Side-chain changes in a minibinder against holo-[acyl-carrier-protein] synthase

The target was holo-[acyl-carrier-protein] synthase from the Bacteroidota/Chlorobiota group.

Target sequence: MSSVYGIGVDIEEVQRFEELTGKWGTRFEERMYTKMEIEYCRGKTSPAQHFAARFAAKEAFAKAIGTGWTGAFRWRDVEVRNDDAGKPHFILHNSLEEQFGQLNVHLSLSHTRAYVTAMVVIQNSGE

Starting binder sequence: SLEEEIEEESEELIESFREEIEENMNEEQKEDVEKAISEVLSIIKSSDLSEEEKEEEYKKVVDKILDEYEEYENIIFDFFIQLFEIWFLR

The two are predicted to dock like this:
């Protein structure tokens, strides 16, 4: 059984994302999310819920790779995608892919109407 | 008071952020970020701007610092969003 490199958890309010998109519009979305993430979220019944879930996932990832402070990177370099079965997973870009692309990164999301949570577990590759 | 709570929360956020950039940025980068902080605080407290104008000028400052320091988005943008929430969404 391989060792755990790190874990991270984040919880977010959906209303926060309704307010942020209302006030910042595309400025917020284009800084935080890839084009594919934006298209995915905007295609959902509750876009704010899906934006919040992806933000929570990115925050949980940031916590998992370090002591909560991992140096500088772009939020868009931590991309969340769903497979054909709807399961979320990460696609890492640029320096994050170089540093962490060989580790096993697991993502789980859960939500209520008002909140979303994300949990990330990173395993060392020597399993 | 609400105004005192907003000021205190803002000050605590800024001090926490300064600790983060101290660990991750060189002196020139920190000076640029500190200028951006001073600019947004001046905008927030302006008697000459409407609330709508304050929000737009705030976002312009944020866009400028992020365009210069794109590789620090996870640190800088999160801070300026939280500061915006304290002053404009309360």
């Amino acid at each position: 059984m391989s060792s755990v490199y790190g874990i991270g958890v984040d919880i977010e309010e959906v209303q926060r994302f309704e307010e942020l998109t209302g006030k910042w519009g595309t400025r917020f979305e284009e800084r935080m999310y890839t084009k594919m993430e934006i298209e995915y979220c905007r295609g959902k019944t509750s876009p704010a819920q899906h934006f919040a879930a992806r933000f929570a996932a990115k925050e949980a990832f940031a916590k998992a790779i370090g002591t909560g402070w991992t140096g500088a990177f772009r939020w868009r370099d931590v991309e969340v995608r769903n497979d054909d079965a709807g399961k979320p997973h990460f696609i890492l870009h640029n320096s994050l892919e170089e540093q962490f692309g060989q580790l096993n990164v697991h993502l789980s999301l859960s939500h209520t109407r008002a909140y979303v949570t994300a949990m990330v577990v990173i395993q060392n590759s020597g399993e | 008071s609400l105004e005192e709570e907003i000021e205190e929360e803002s000050e605590e956020l800024i001090e926490s952020f300064r600790e983060e950039i101290e660990e991750n940025m060189n002196e020139e980068q920190k000076e640029d970020v500190e200028k951006a902080i001073s600019e947004v605080l001046s905008i927030i407290k302006s008697s000459d701007l409407s609330e709508e104008e304050k929000e737009e000028e705030y976002k312009k400052v944020v866009d400028k610092i992020l365009d210069e320091y794109e590789e620090y988005e996870n640190i800088i943008f999160d801070f300026f969003i939280q500061l915006f929430e304290i002053w404009f969404l309360r």

All structures and binding outcomes described here were computed rather than measured.

The first trial put aspartate in place of the binder's Glu71, a loop residue whose backbone hydrogen-bonded to that of target Phe73. The change was predicted to be harmless. The bond survived, probably because it did not depend on side-chain length. The starting design remained the current lead, and only helpful changes were carried forward.

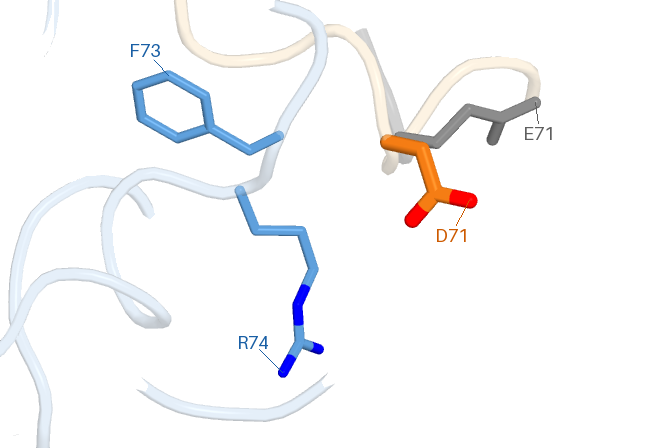
Aspartate (new side chain, orange) in place of Glu71 (old side chain, gray), with target Phe73 and Arg74 in blue. Throughout, dashed lines are the polar contacts of just the one model drawn; the discussion ignores those that don't recur across predictions.

Trial 2 put glutamate in place of Tyr58, which lay in the binder's third helix against target Trp24. This was predicted to weaken binding greatly, and no reliable bound arrangement emerged. A tyrosine ring offers a broad surface to tryptophan, and a flexible, charged side chain was presumably a poor substitute.

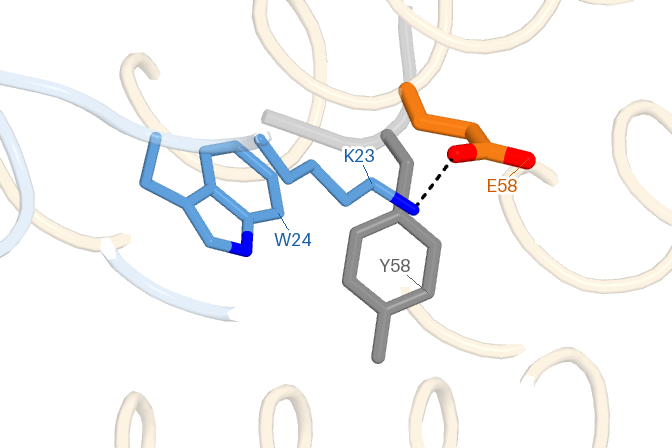
Glutamate in place of Tyr58, with target Lys23 and Trp24.

In trial 3, tyrosine went in place of Leu66, a third-helix residue resting on target Arg31. Predicted binding was essentially unchanged. Tyrosine rested on the same arginine, suggesting that either an aliphatic or an aromatic side chain could serve here.

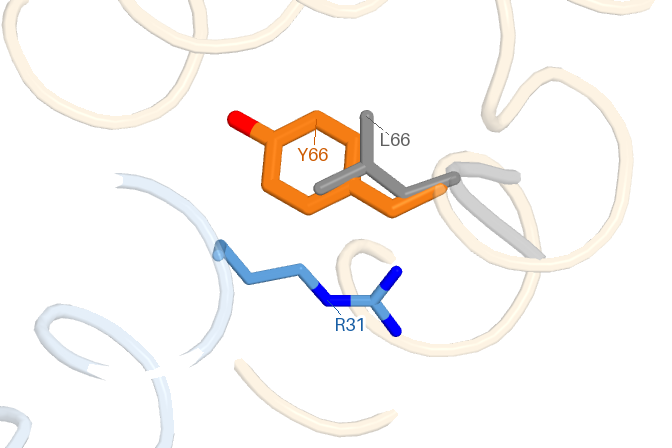
Tyrosine in place of Leu66, with target Arg31.

Trial 4 tested leucine in place of Tyr72, a loop residue touching target Ala72. It was predicted to be harmless. Leucine found no lasting partner, and the binder's neighboring Glu71 and Glu73 lost backbone hydrogen bonds to the target, so the exact arrangement of this loop seemed to matter little.

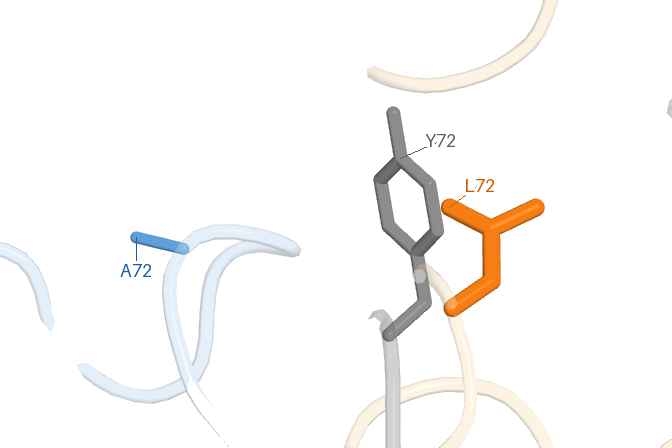
Leucine in place of Tyr72, with target Ala72.

Trial 5 put proline in place of Asn74, which sat near the start of the fourth helix, touched target Ala72, Phe73 and Trp75, and hydrogen-bonded to that phenylalanine's backbone. The change was predicted to leave binding much as it was. Proline lay against target Trp69, Phe73, Arg74 and Trp75. It often fits a helix's first turn, and its packing may have offset the lost hydrogen bonds.

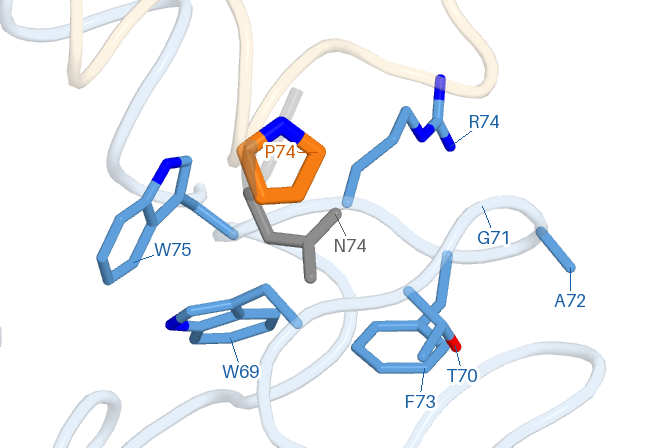
Proline in place of Asn74, with target residues Trp69 through Trp75.

In trial 6, aspartate stood in place of Glu85, a fourth-helix residue that touched target Leu20 and both packed against and formed a salt bridge with target Arg16. This was predicted to be harmless. Aspartate kept the bridge and the leucine contact, suggesting that a shorter side chain sufficed if the charge remained.

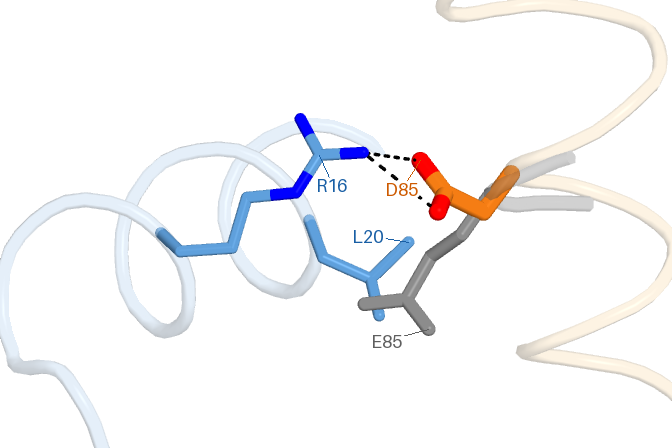
Aspartate in place of Glu85, with target Arg16 and Leu20.

Trial 7 put phenylalanine in place of Glu73, at the start of the fourth helix. The glutamate had formed salt bridges with target Arg31 and Arg76, touched target Arg74, and hydrogen-bonded through its backbone to target Trp75. The change was predicted to diminish binding. The ring contacted target Arg31, Arg74 and Trp75, but the bridges and hydrogen bond were gone. A bulky nonpolar group probably suited this arginine-rich spot poorly.

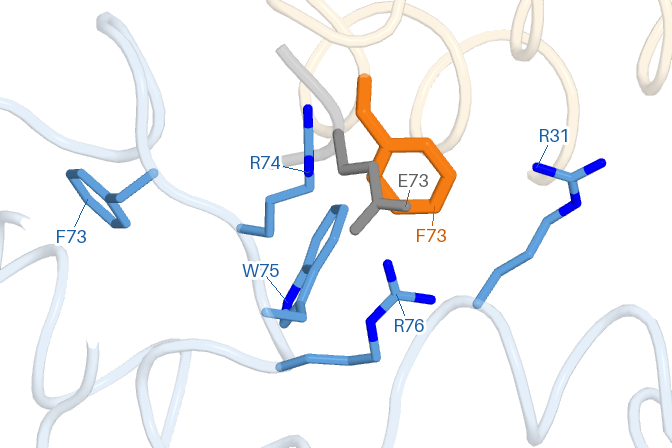
Phenylalanine in place of Glu73, with target Arg31, Arg74, Trp75 and Arg76.

Trial 8 put aspartate in place of the same Glu73, the partner of target Arg31 and Arg76. This was predicted to strengthen binding, and the variant became the current lead. Aspartate touched target Arg74 and Trp75, while its backbone hydrogen-bonded to target Phe73 and Trp75. It too lacked the salt bridges, so their loss alone could not explain the phenylalanine result. More likely, a short acidic residue, often favorable at the start of a helix, let the backbone settle against the target.

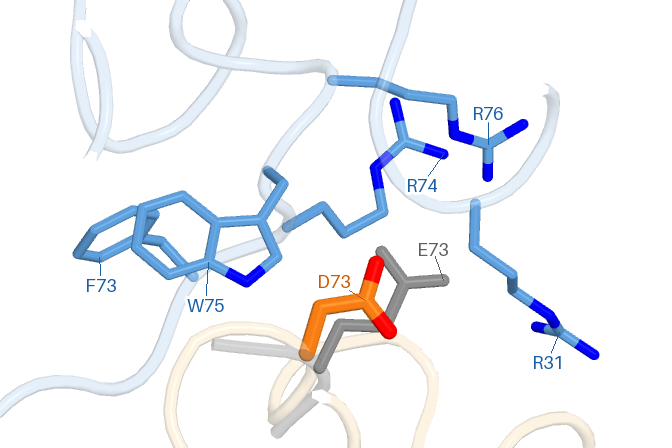
Aspartate in place of Glu73, with target Arg31, Phe73, Arg74 and Trp75.

Trial 9 combined aspartate in place of Asn24, lysine in place of Glu55 and proline in place of Glu85. The asparagine, in the first helix, had grazed target Thr70, while the glutamates had paired with target Lys23 and Arg16, respectively. Together the changes were predicted to be very harmful, and the binder could not be placed with confidence. Charge repulsion at position 55 and a helix-breaking proline at 85 were both plausible causes, but neither was tested alone.

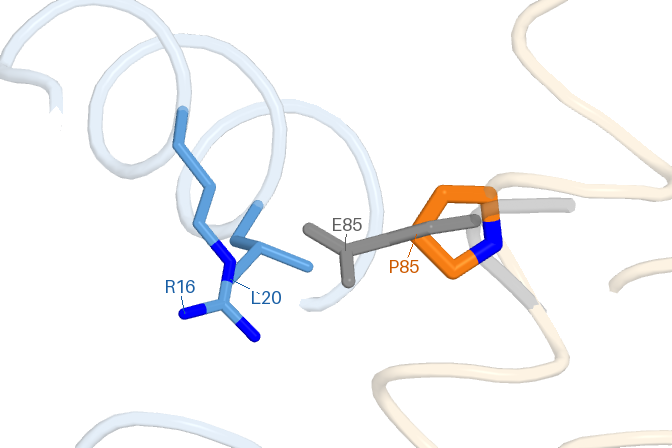
Proline in place of Glu85, laid onto the earlier design's pose, with target Arg16 and Leu20.

Trial 10 introduced lysine in place of Asp78, a fourth-helix residue that touched target Trp75 and sat near the like charge of target Glu59. The change was predicted to boost binding and joined Asp73 in the current lead. Lysine packed against both target residues and formed a salt bridge with the glutamate, apparently turning a repulsion into an attraction.

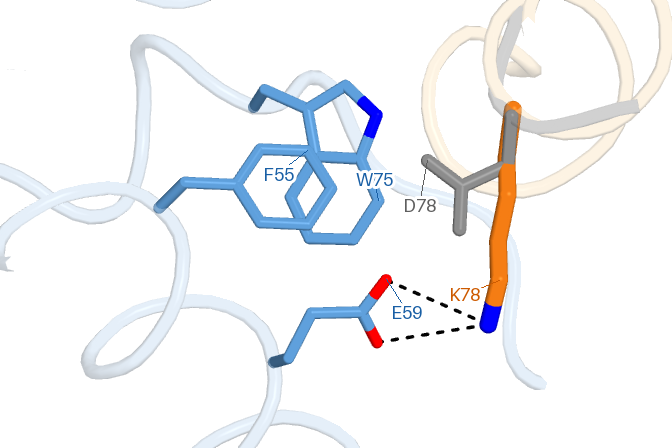
Lysine in place of Asp78, with target Phe55, Glu59 and Trp75.

In trial 11, tyrosine went in place of Phe77, which projected from the fourth helix against target Phe28, Arg31 and Met32. It was predicted to be harmful. Tyrosine kept those partners and added target Trp24, while binder Asp73 stopped packing against target Trp75. These contacts did not clearly explain the result.

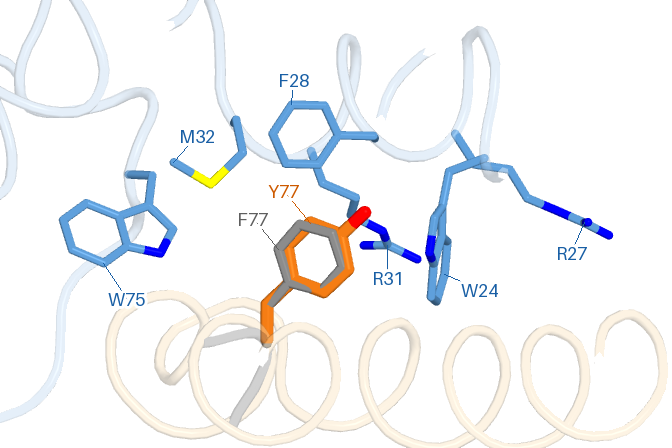
Tyrosine in place of Phe77, with target Trp24, Phe28, Arg31 and Met32.

Trial 12 put asparagine in place of Glu85, which touched target Leu20 and paired with target Arg16. This was predicted to diminish binding sharply. Asparagine only brushed those residues. It is about the size of aspartate, which had been tolerated in the starting design, so the missing negative charge was the likeliest cause.

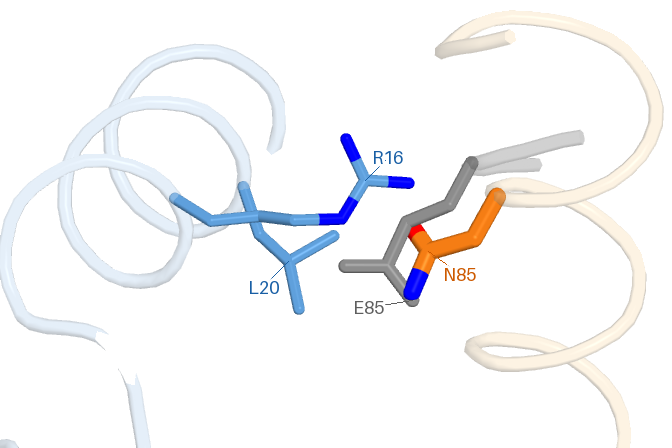
Asparagine in place of Glu85, with target Arg16 and Leu20.

Trial 13 altered the third helix with isoleucine in place of Glu55, serine in place of Lys59 and aspartate in place of Lys60. Binder Glu55 had formed a salt bridge with target Lys23. Binder Lys59 had hydrogen-bonded to that lysine's backbone and lain against target Trp24 and the like-charged Arg27, which binder Lys60 scarcely reached. The combination was predicted to strengthen binding greatly, and all three changes entered the current lead.

Isoleucine packed against target Lys23 and Trp24, serine hydrogen-bonded to target Trp24 and through its backbone to target Arg27, and aspartate formed a salt bridge with that arginine. Binder Glu51 took over the bridge to target Lys23, and binder Asp63 gained one to target Arg31. Trading positive for negative charge near the arginines probably helped, although no single change could be credited.

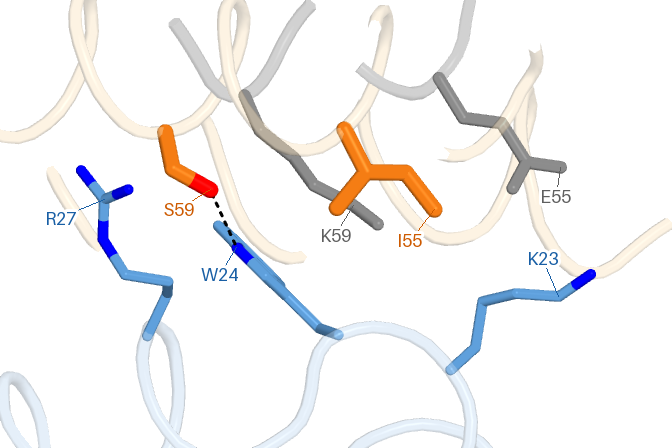
Serine in place of Lys59 and isoleucine in place of Glu55, with target Lys23, Trp24 and Arg27.

Trial 14 combined serine in place of Asp67, serine in place of Glu71 and alanine in place of Tyr72. The third-helix aspartate had paired with target Arg31. In the loop, the glutamate had grazed target Ala72 and Phe73, and the tyrosine had touched target Trp69. The set was predicted to be harmless. The salt bridge disappeared, but binder Ser71 made a backbone hydrogen bond with target Phe73, and alanine still reached the tryptophan. The old side chains were either dispensable or compensated for.

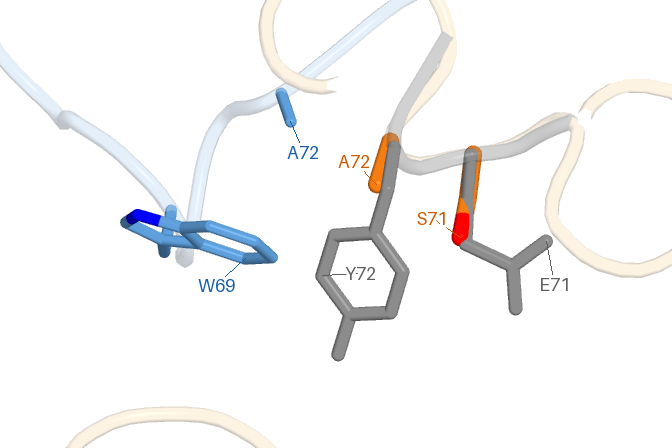
Serine in place of Glu71 and alanine in place of Tyr72, with target Trp69 and Ala72.

Trial 15 tested aspartate in place of Glu70, a loop residue lying against target Arg74. It was predicted to make little difference. Aspartate added a salt bridge to that arginine, but contacts lost elsewhere, including that of binder Ile55 with target Trp24, may have canceled any benefit.

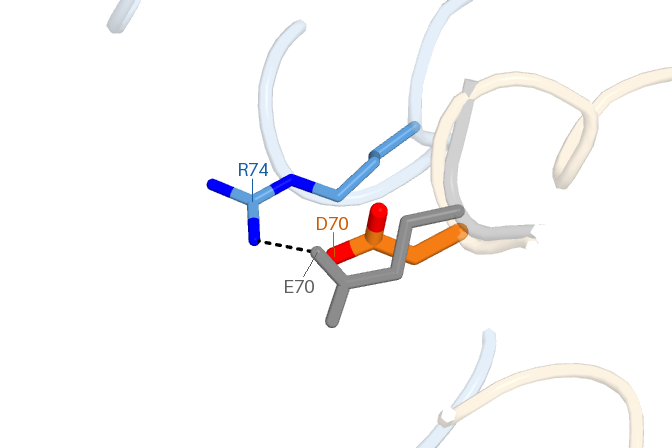
Aspartate in place of Glu70, with target Arg74.

Trial 16 again put tyrosine in place of Phe77, which by then touched target Trp24, Phe28, Arg31, Met32 and Trp75. In this setting the change was predicted to be harmless. Tyrosine kept most of the packing and hydrogen-bonded to the backbone of target Phe28. Burying a hydroxyl is costly unless it finds a partner, so this bond, absent in trial 11, may explain the different outcomes.

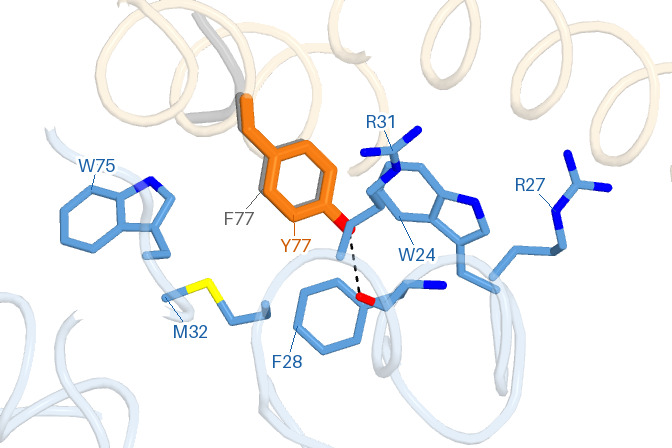
Tyrosine in place of Phe77, with target Trp24, Phe28, Met32 and Trp75.

In trial 17, alanine went in place of Glu70, the loop's contact with target Arg74. Predicted binding stayed about level. Alanine only skimmed target Ala72, Phe73 and Arg74, which, with the aspartate result, suggested that this side chain contributed little.

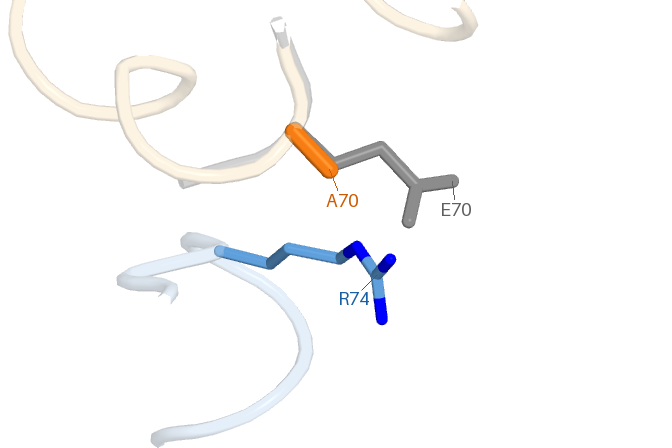
Alanine in place of Glu70, with target Arg74.

Trial 18 combined lysine in place of Glu56, asparagine in place of Asp60 and isoleucine in place of Glu85. The first two acids had formed salt bridges with target Arg27, and the third with target Arg16. The changes were predicted to weaken binding. Lysine hardly reached target Arg27, asparagine hydrogen-bonded to it, and isoleucine simply rested on target Arg16. The lost charge pairs probably mattered, though their effects could not be separated.

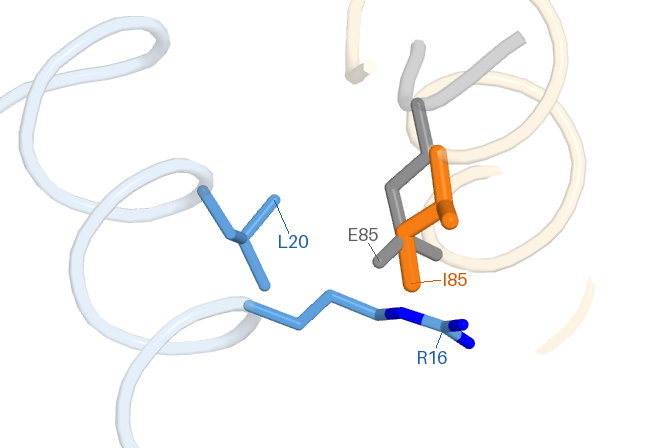
Isoleucine in place of Glu85, with target Arg16 and Leu20.

Trial 19 put tryptophan in place of Glu85, the salt-bridge partner of target Arg16. This was predicted to be harmful. Tryptophan lay against the arginine, but its packing apparently could not make up for the lost charge.

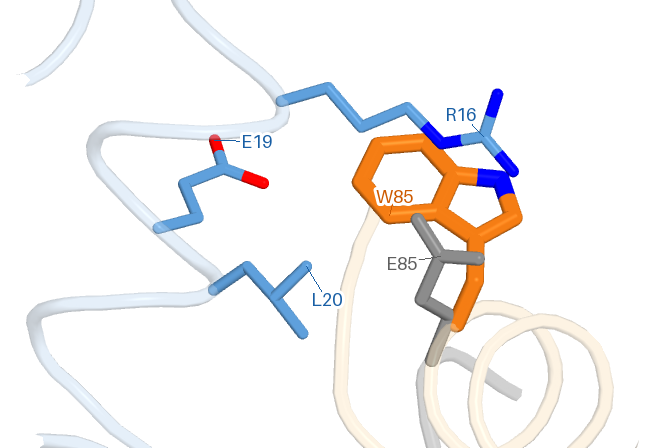
Tryptophan in place of Glu85, with target Arg16, Glu19 and Leu20.

The best design overall came from trial 13 and was predicted to bind far better than the start. It carried Ile55, Ser59, Asp60, Asp73 and Lys78.

Final binder sequence: SLEEEIEEESEELIESFREEIEENMNEEQKEDVEKAISEVLSIIKSSDLSEEEKIEEYSDVVDKILDEYEEYDNIIFKFFIQLFEIWFLR

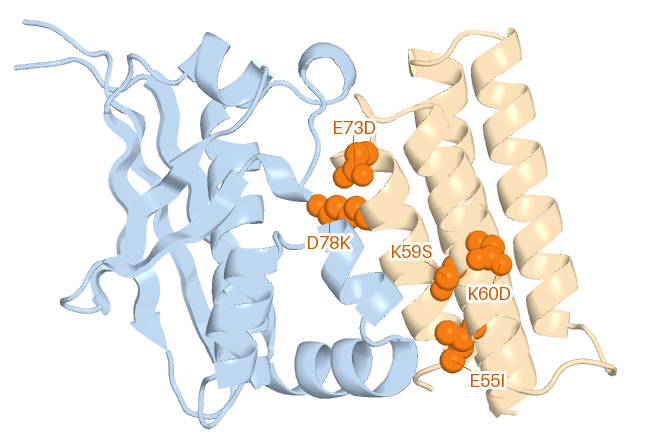
The final complex, with the target pale blue, the binder pale orange and the side chains that differ from the start as orange spheres.

The predictions favored a binder whose third and fourth helices combined nonpolar packing with complementary charges. Binder Tyr58, Phe77, Ile81 and Phe84 covered the patch around target Trp24. Of these, the tested positions favored a ring over an acid at 58, and phenylalanine as the safer ring at 77. The binder's first helix lay against target Trp69, but its contribution was never isolated.

For charge, the predictions favored an acid at binder position 85 facing target Arg16, lysine at 78 facing target Glu59, and a short aspartate at 73 beside target Arg74 and Trp75. They also favored binder Ile55, Ser59 and Asp60 as a set opposite target Lys23, Trp24 and Arg27, while tolerating varied side chains at loop positions 70 to 72. They disfavored uncharged residues at 85, glutamate at 58, a bulky ring at 73 and, apparently, like charges beside target Glu59 or Arg27.